The target is immunity protein 10 of a polymorphic toxin system from Streptomycetaceae. Its binding site combines hydrophobic side chains on β-strands with acidic residues and neighbouring loops.

Target sequence: MAHEPLVTVETADFSVTYVLALDDDPETVEDVDAIIRARDSKKGWTATCMTPRMIAEEMDHRSTTGECAGGLYLRIPDIVIVREGGLDAMTRALVDLFGRYGMDTDVLPCFEDDEDEDD

Starting minibinder, 73 residues: SRILTENEEFVFRALRKMIMEAIERFREQVSDEFLRLAKEYVQAVKNGDVERAVAIYLILRGMMFDLMNRYPN

Co-folded model of the target and the binder:
């Protein structure tokens, strides 16, 4: 069976929806985008959840293309580094992060959704 | 066309904002292919084609990362 491309996990204070490639396994994925939504507002955040292994692979890739001073650095503004793969570990990280900073935080890039907004 | 859930609409609007911000920030560097894919993304969302919308977004995400790394501000 094909995996669902959007996987939503409900937590006490927010929902998080992960954006999965066709070949990602929710139990082991090491590089995934997350969209976090506050339960009681139009406020949301983005995160790029990556393991140290995937960061190293991305930097190795850039060393072959010459980007980022030949792979010397990696800058992803919304990165959340999670020690192990899988959506469970990534969700636990996000729960702790938002628990520590509160839902009125800008620790991750945030936006406010407007249903009538036309970009 | 399929009717998207409220959560799917929220997610796809967030992703569209990221795509539009990239077009704005990198207006002089974005390729014709990037712009074509952005239009196809919007159409897939309007059609309720979740799998296609996600597939297109992931291609765009890779291109956005390449832009951000090539043209850091």

All structures and binding outcomes here are computed, and none is measured.

Binder helix 1 lies across target L6, I35 and F111, while helix 3 runs from target P5 and V19, past D31 and D33, to R62 and I76. Mutations always refer to the binder, and each design is built on the best design so far.

## Design 1: N7T+F12N

In helix 1, N7 hydrogen-bonds to target T8 and T17, and F12 rests against target L6. N7T+F12N is likely to be highly detrimental to binding relative to the start. Neither new residue keeps a stable contact, and the binder shifts. Threonine may be too short for these hydrogen bonds, and asparagine offers little hydrophobic surface.

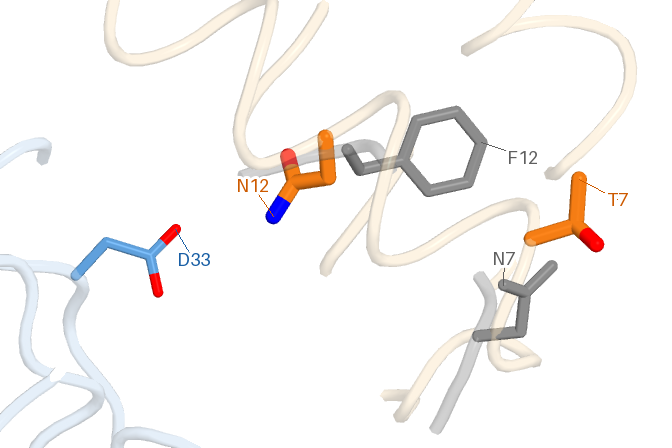
N7T+F12N near target D33, with the old binder overlaid on the new pose (old side chains gray, new orange, target residues blue). Each close-up shows one of several predicted models, with close polar atoms joined by dashes; some don't hold up in repeat predictions, and the text doesn't count them.

## Design 2: E6Y+R13M

In helix 1, E6 forms a salt bridge with target R37, while R13 lies against target D113 and E115 and hydrogen-bonds to the latter's backbone. Put simply, E6Y+R13M is predicted to make the binder stick far less tightly. No reliable bound arrangement emerges, possibly because both mutations remove charges that complement the target.

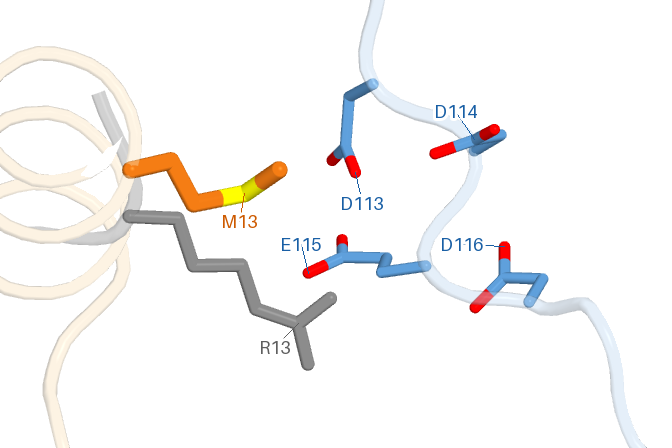
R13M beside target D113, D114, E115 and D116.

## Design 3: E6D+F65H

E6 pairs with target R37, and F65 in helix 3 contacts target I76. E6D+F65H makes the predicted interaction stronger, and both mutations are carried forward. D6 keeps the salt bridge, although it sits near the like-charged target E115, and H65 only grazes target R62 and I76. The benefit may be indirect: binder D66 now pairs with target R62, and binder N69 hydrogen-bonds to the backbone of target R75.

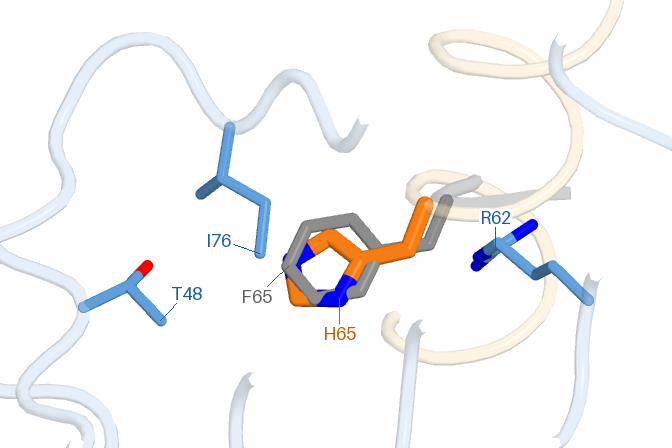
F65H with target T48, R62 and I76.

## Design 4: D6Y+F10L

D6 pairs with target R37, and F10, a helical turn away, nestles among target I35, R37, F111 and D113. D6Y+F10L is a large predicted regression from the best design so far. Y6 finds no lasting partner, L10 merely brushes R37, and binder R13 and K17 also lose packing. Leucine probably underfills the ring's space, though the lost salt bridge may contribute.

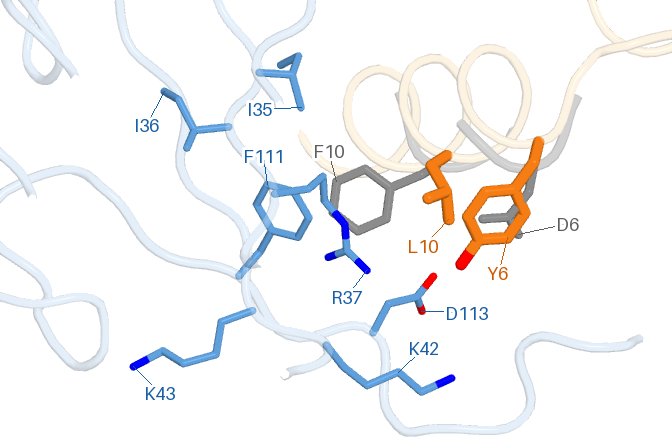
D6Y+F10L with target residues including I35, R37, F111 and D113.

## Design 5: M68I

M68, late in helix 3, touches target P77. With M68I in place, predicted binding rises, and the mutation is kept. I68 contacts both R75 and P77 of the target, while binder M18 and N69 gain packing against target T46 and R75, respectively. The branched, less flexible isoleucine may seat the helix better against this loop.

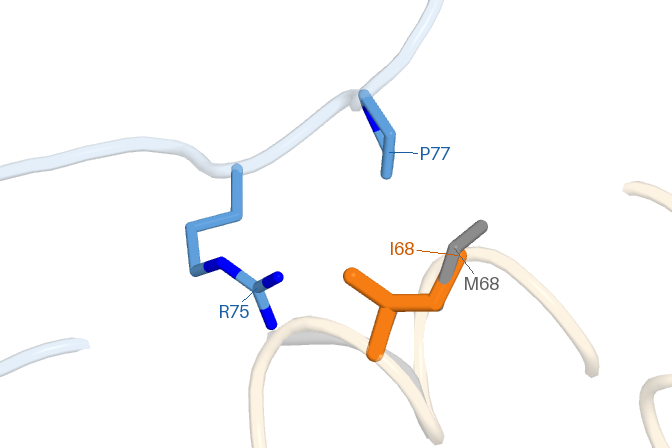
M68I beside target R75 and P77.

## Design 6: V11L+R70Y

V11 in helix 1 sits among target L6, T17 and I35, and R70 in helix 3 forms a salt bridge with target E67. V11L+R70Y is likely detrimental to binding. L11 additionally reaches target V19, but Y70 makes no persistent contact, and binder N7 switches its hydrogen bonds from target T8 and T17 to target E10 and S15. Crowding by leucine or the lost charge pair could be responsible.

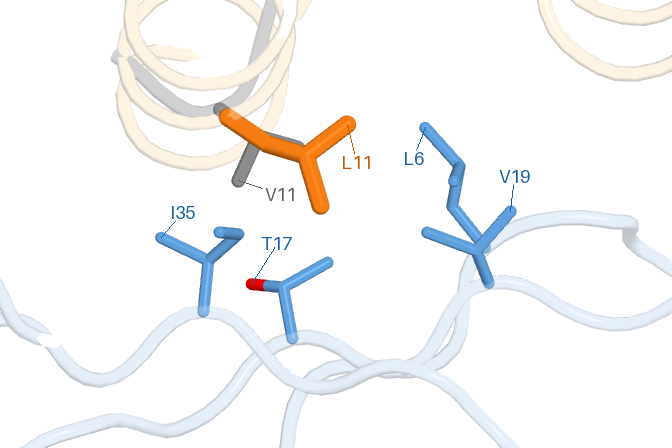
V11L among target L6, T17, V19 and I35.

## Design 7: K17Q+R61Y

K17 in helix 1 leans on target F111, and R61 in helix 3 forms salt bridges with target D31 and D33. K17Q+R61Y is expected to make the binder stick much less tightly. The binder can no longer be placed with confidence. Losing the positive charge facing the aspartates is a plausible cause, although R61Y is not tested alone.

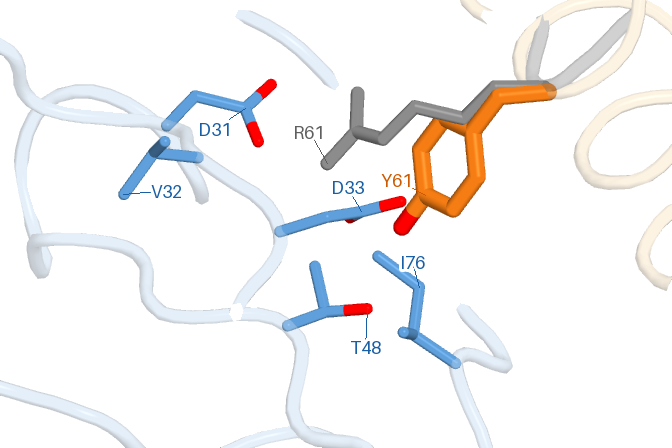
R61Y overlaid on the earlier design's pose, near target D31, V32, D33, T48 and I76.

## Design 8: Y57L+R70A

In helix 3, Y57 contacts target V19 and hydrogen-bonds to target D33, while R70 pairs with target E67. Relative to the best design so far, Y57L+R70A makes the modelled interaction far weaker. The predicted complex is too uncertain to assign contacts. Leucine lacks tyrosine's hydroxyl and alanine lacks arginine's charge, and either loss may matter.

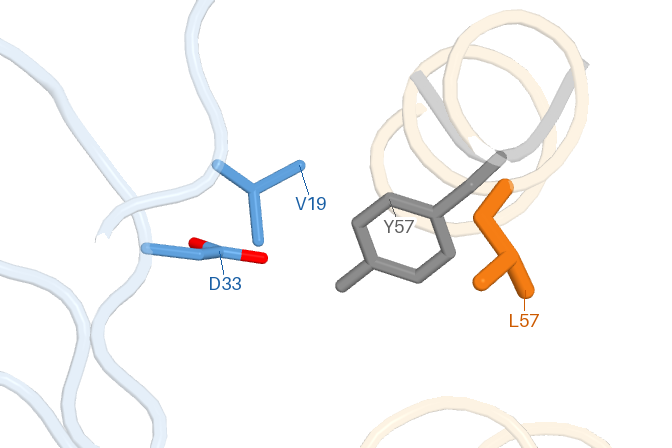
Y57L overlaid on the earlier design's pose, with target V19 and D33.

## Design 9: F10Y

F10 in helix 1 is surrounded by target I35, R37, F111 and D113. F10Y is a predicted regression. Y10 keeps the same neighbours, but the salt bridge from binder D6 to target R37 disappears, as does some packing by binder K17 and N69. The added hydroxyl may fit poorly and disturb the surrounding interface.

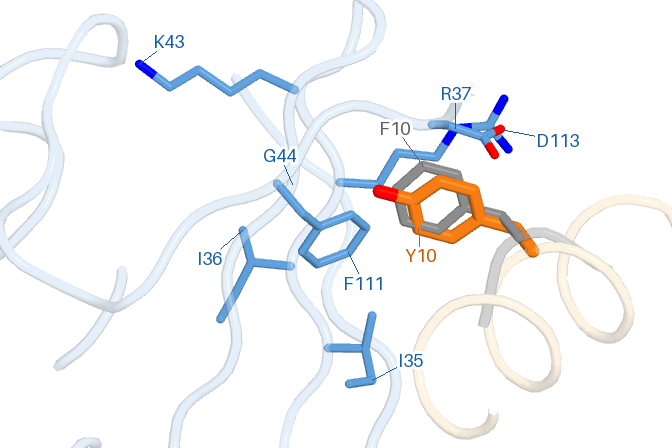
F10Y with target residues including I35, R37, F111 and D113.

## Design 10: R16H+M18K

In helix 1, R16 skims the target's acidic tail, E117 to D119, and M18 contacts target T46. With R16H+M18K in place, computed binding rises, and both are carried forward. H16 has no stable contact, whereas K18 retains T46 and adds salt bridges to target D33 and D78. This charge pairing is a likely explanation, though the two mutations are not separated.

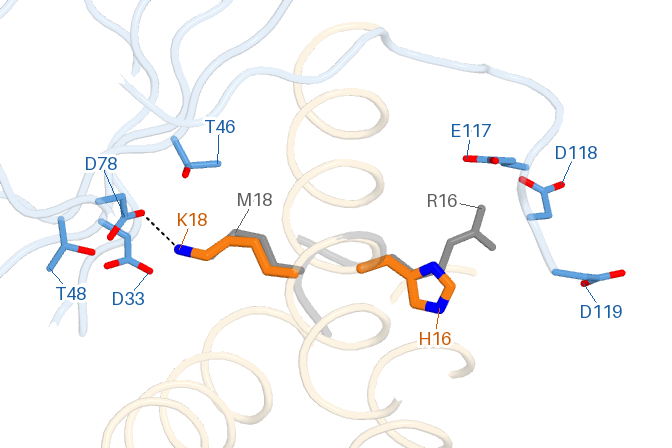
R16H+M18K with target D33, T46, T48, D78 and E117 to D119.

## Design 11: R61E+I68L

In helix 3, R61 pairs with target D31 and D33, while I68 contacts target R75 and P77 and makes a backbone hydrogen bond with R75. R61E+I68L is likely to be strongly detrimental to binding. E61 puts a negative charge beside target D33, which loses its bonds to binder K18 and Y57, and L68 retains only P77. Repulsion probably disrupts the acidic patch, perhaps compounded by poorer loop packing.

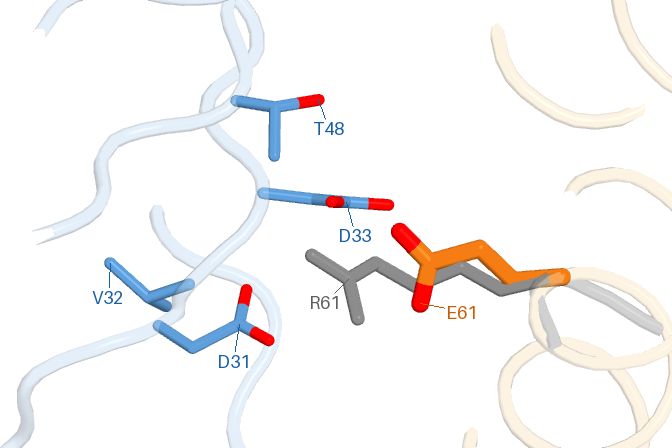
R61E with target D31, V32, D33 and T48.

## Design 12: K17R+E51V

K17 contacts target F111 and pairs with target E117, and E51 in helix 3 touches target P5. With K17R+E51V, the binder is predicted to stick about as before, and the pair is not kept. R17 holds F111 without the salt bridge, and V51 scarcely reaches P5, suggesting that the diminished contacts contribute little.

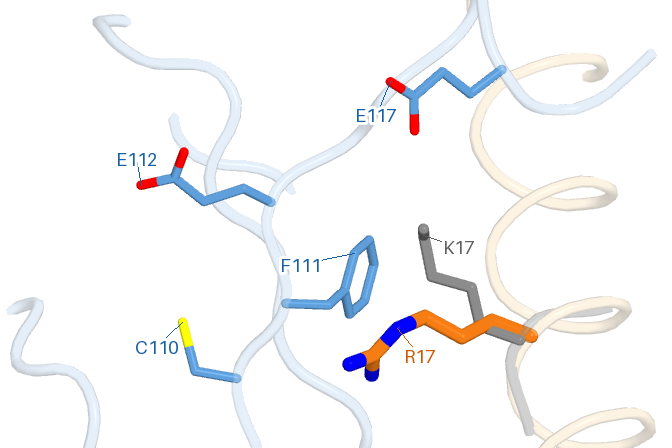
K17R near target C110, F111, E112 and E117.

## Design 13: F12I

F12 in helix 1 lies against target L6. F12I makes the predicted interaction neither stronger nor weaker and is not adopted. I12 has no consistent contact, and binder K18 loses its salt bridge to target D33. The ring appears dispensable, which hints that N7T or the polarity of N12 underlies the loss in design 1.

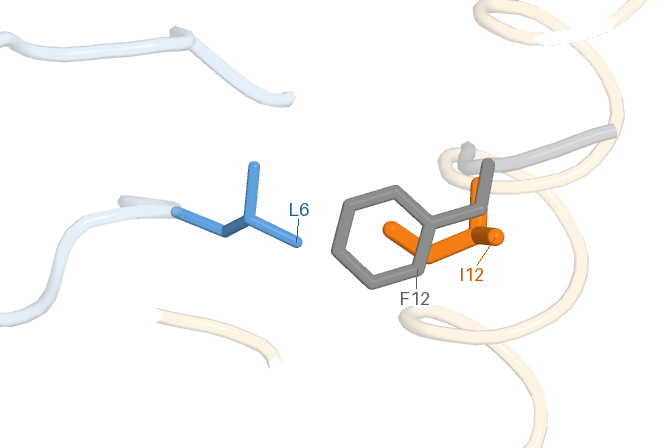
F12I beside target L6.

## Design 14: K17R

K17, which contacts target F111 and E117, is now mutated alone. K17R represents no appreciable predicted change from the best design so far, so lysine stays. Arginine again keeps only F111, and binder I68 loses its backbone hydrogen bond with target R75. Either long side chain seems able to cover the target's aromatic ring.

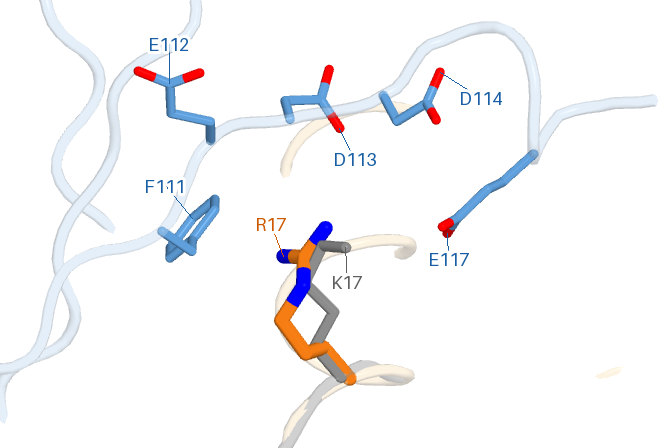
K17R with target F111 to D114 and E117.

## Design 15: L58R+D66E

In helix 3, L58 touches target A21, and D66 pairs with target R62 while lying near target E67. With L58R+D66E in place, predicted binding falls. R58 keeps A21 and adds packing and a backbone hydrogen bond at target V19, plus a salt bridge to target D24. However, E66 disengages, binder K18 loses target D33 and T46, and binder I68 loses its backbone hydrogen bond. Together, these losses may outweigh the gains.

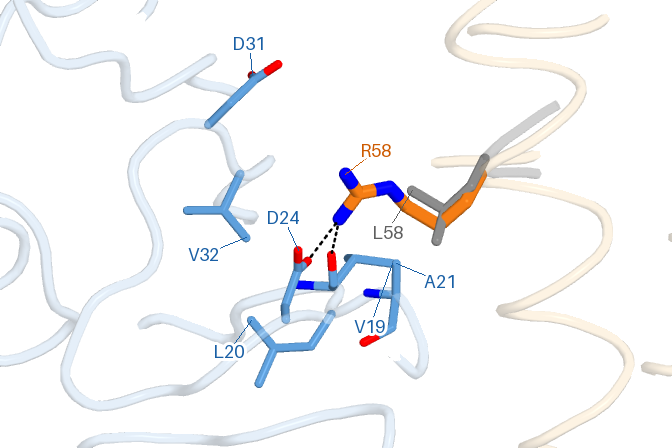
L58R with target residues including V19, A21 and D24.

## Design 16: E51Q

E51 in helix 3 rests against target P5. E51Q is likely neutral for binding and is not retained. The similarly sized glutamine preserves the contact, suggesting that charge matters little here.

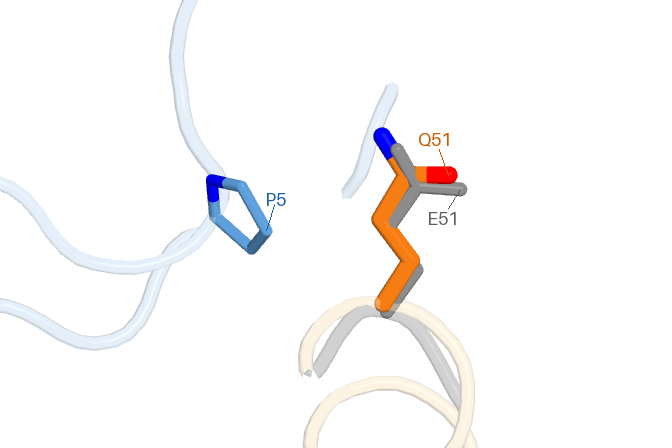
E51Q beside target P5.

## Overall best design and target preferences

Design 10 is the best overall. It carries E6D+R16H+M18K+F65H+M68I and is predicted to bind far better than the start.

Final sequence: SRILTDNEEFVFRALHKKIMEAIERFREQVSDEFLRLAKEYVQAVKNGDVERAVAIYLILRGMMHDLINRYPN

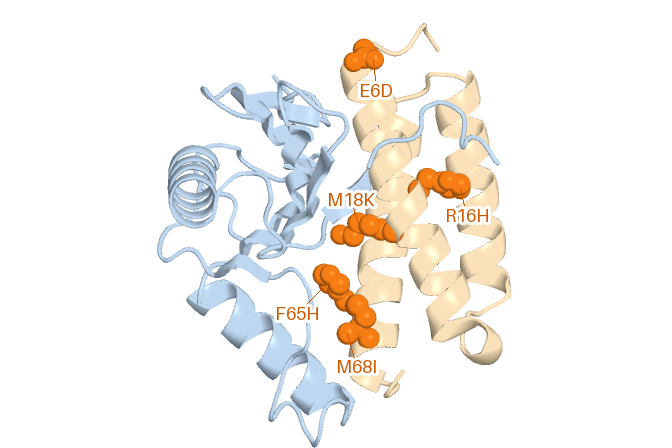
The final complex, with the target pale blue, the binder pale orange and side chains that differ from the start as orange spheres.

The predictions favor a closely fitted hydrophobic face on helix 1. Phenylalanine at binder position 10 suits target I35 and F111 better than tyrosine does, with compact V11 and A14 alongside. At the edge of this face, the favored designs keep an acidic residue at position 6 for target R37, N7 for target T8 and T17, and R13 for the acidic tail.

The target's D31, D33 and D78 are best met by positive charges at binder positions 18 and 61, together with the hydroxyl of binder Y57. Farther along helix 3, the predictions favor isoleucine at 68 against target R75 and P77, with D66 and R70 complementing target R62 and E67. Apart from F10 and I68, these preferences rest on paired mutations or modelled contacts alone.

Binder positions 12, 17 and 51 tolerate isoleucine, arginine, and valine or glutamine, respectively, without predicted gain. The predictions argue against removing or reversing the charge at 61, shrinking or hydroxylating F10, stripping the polar groups that pair with the target, and adding new contacts at the expense of established ones.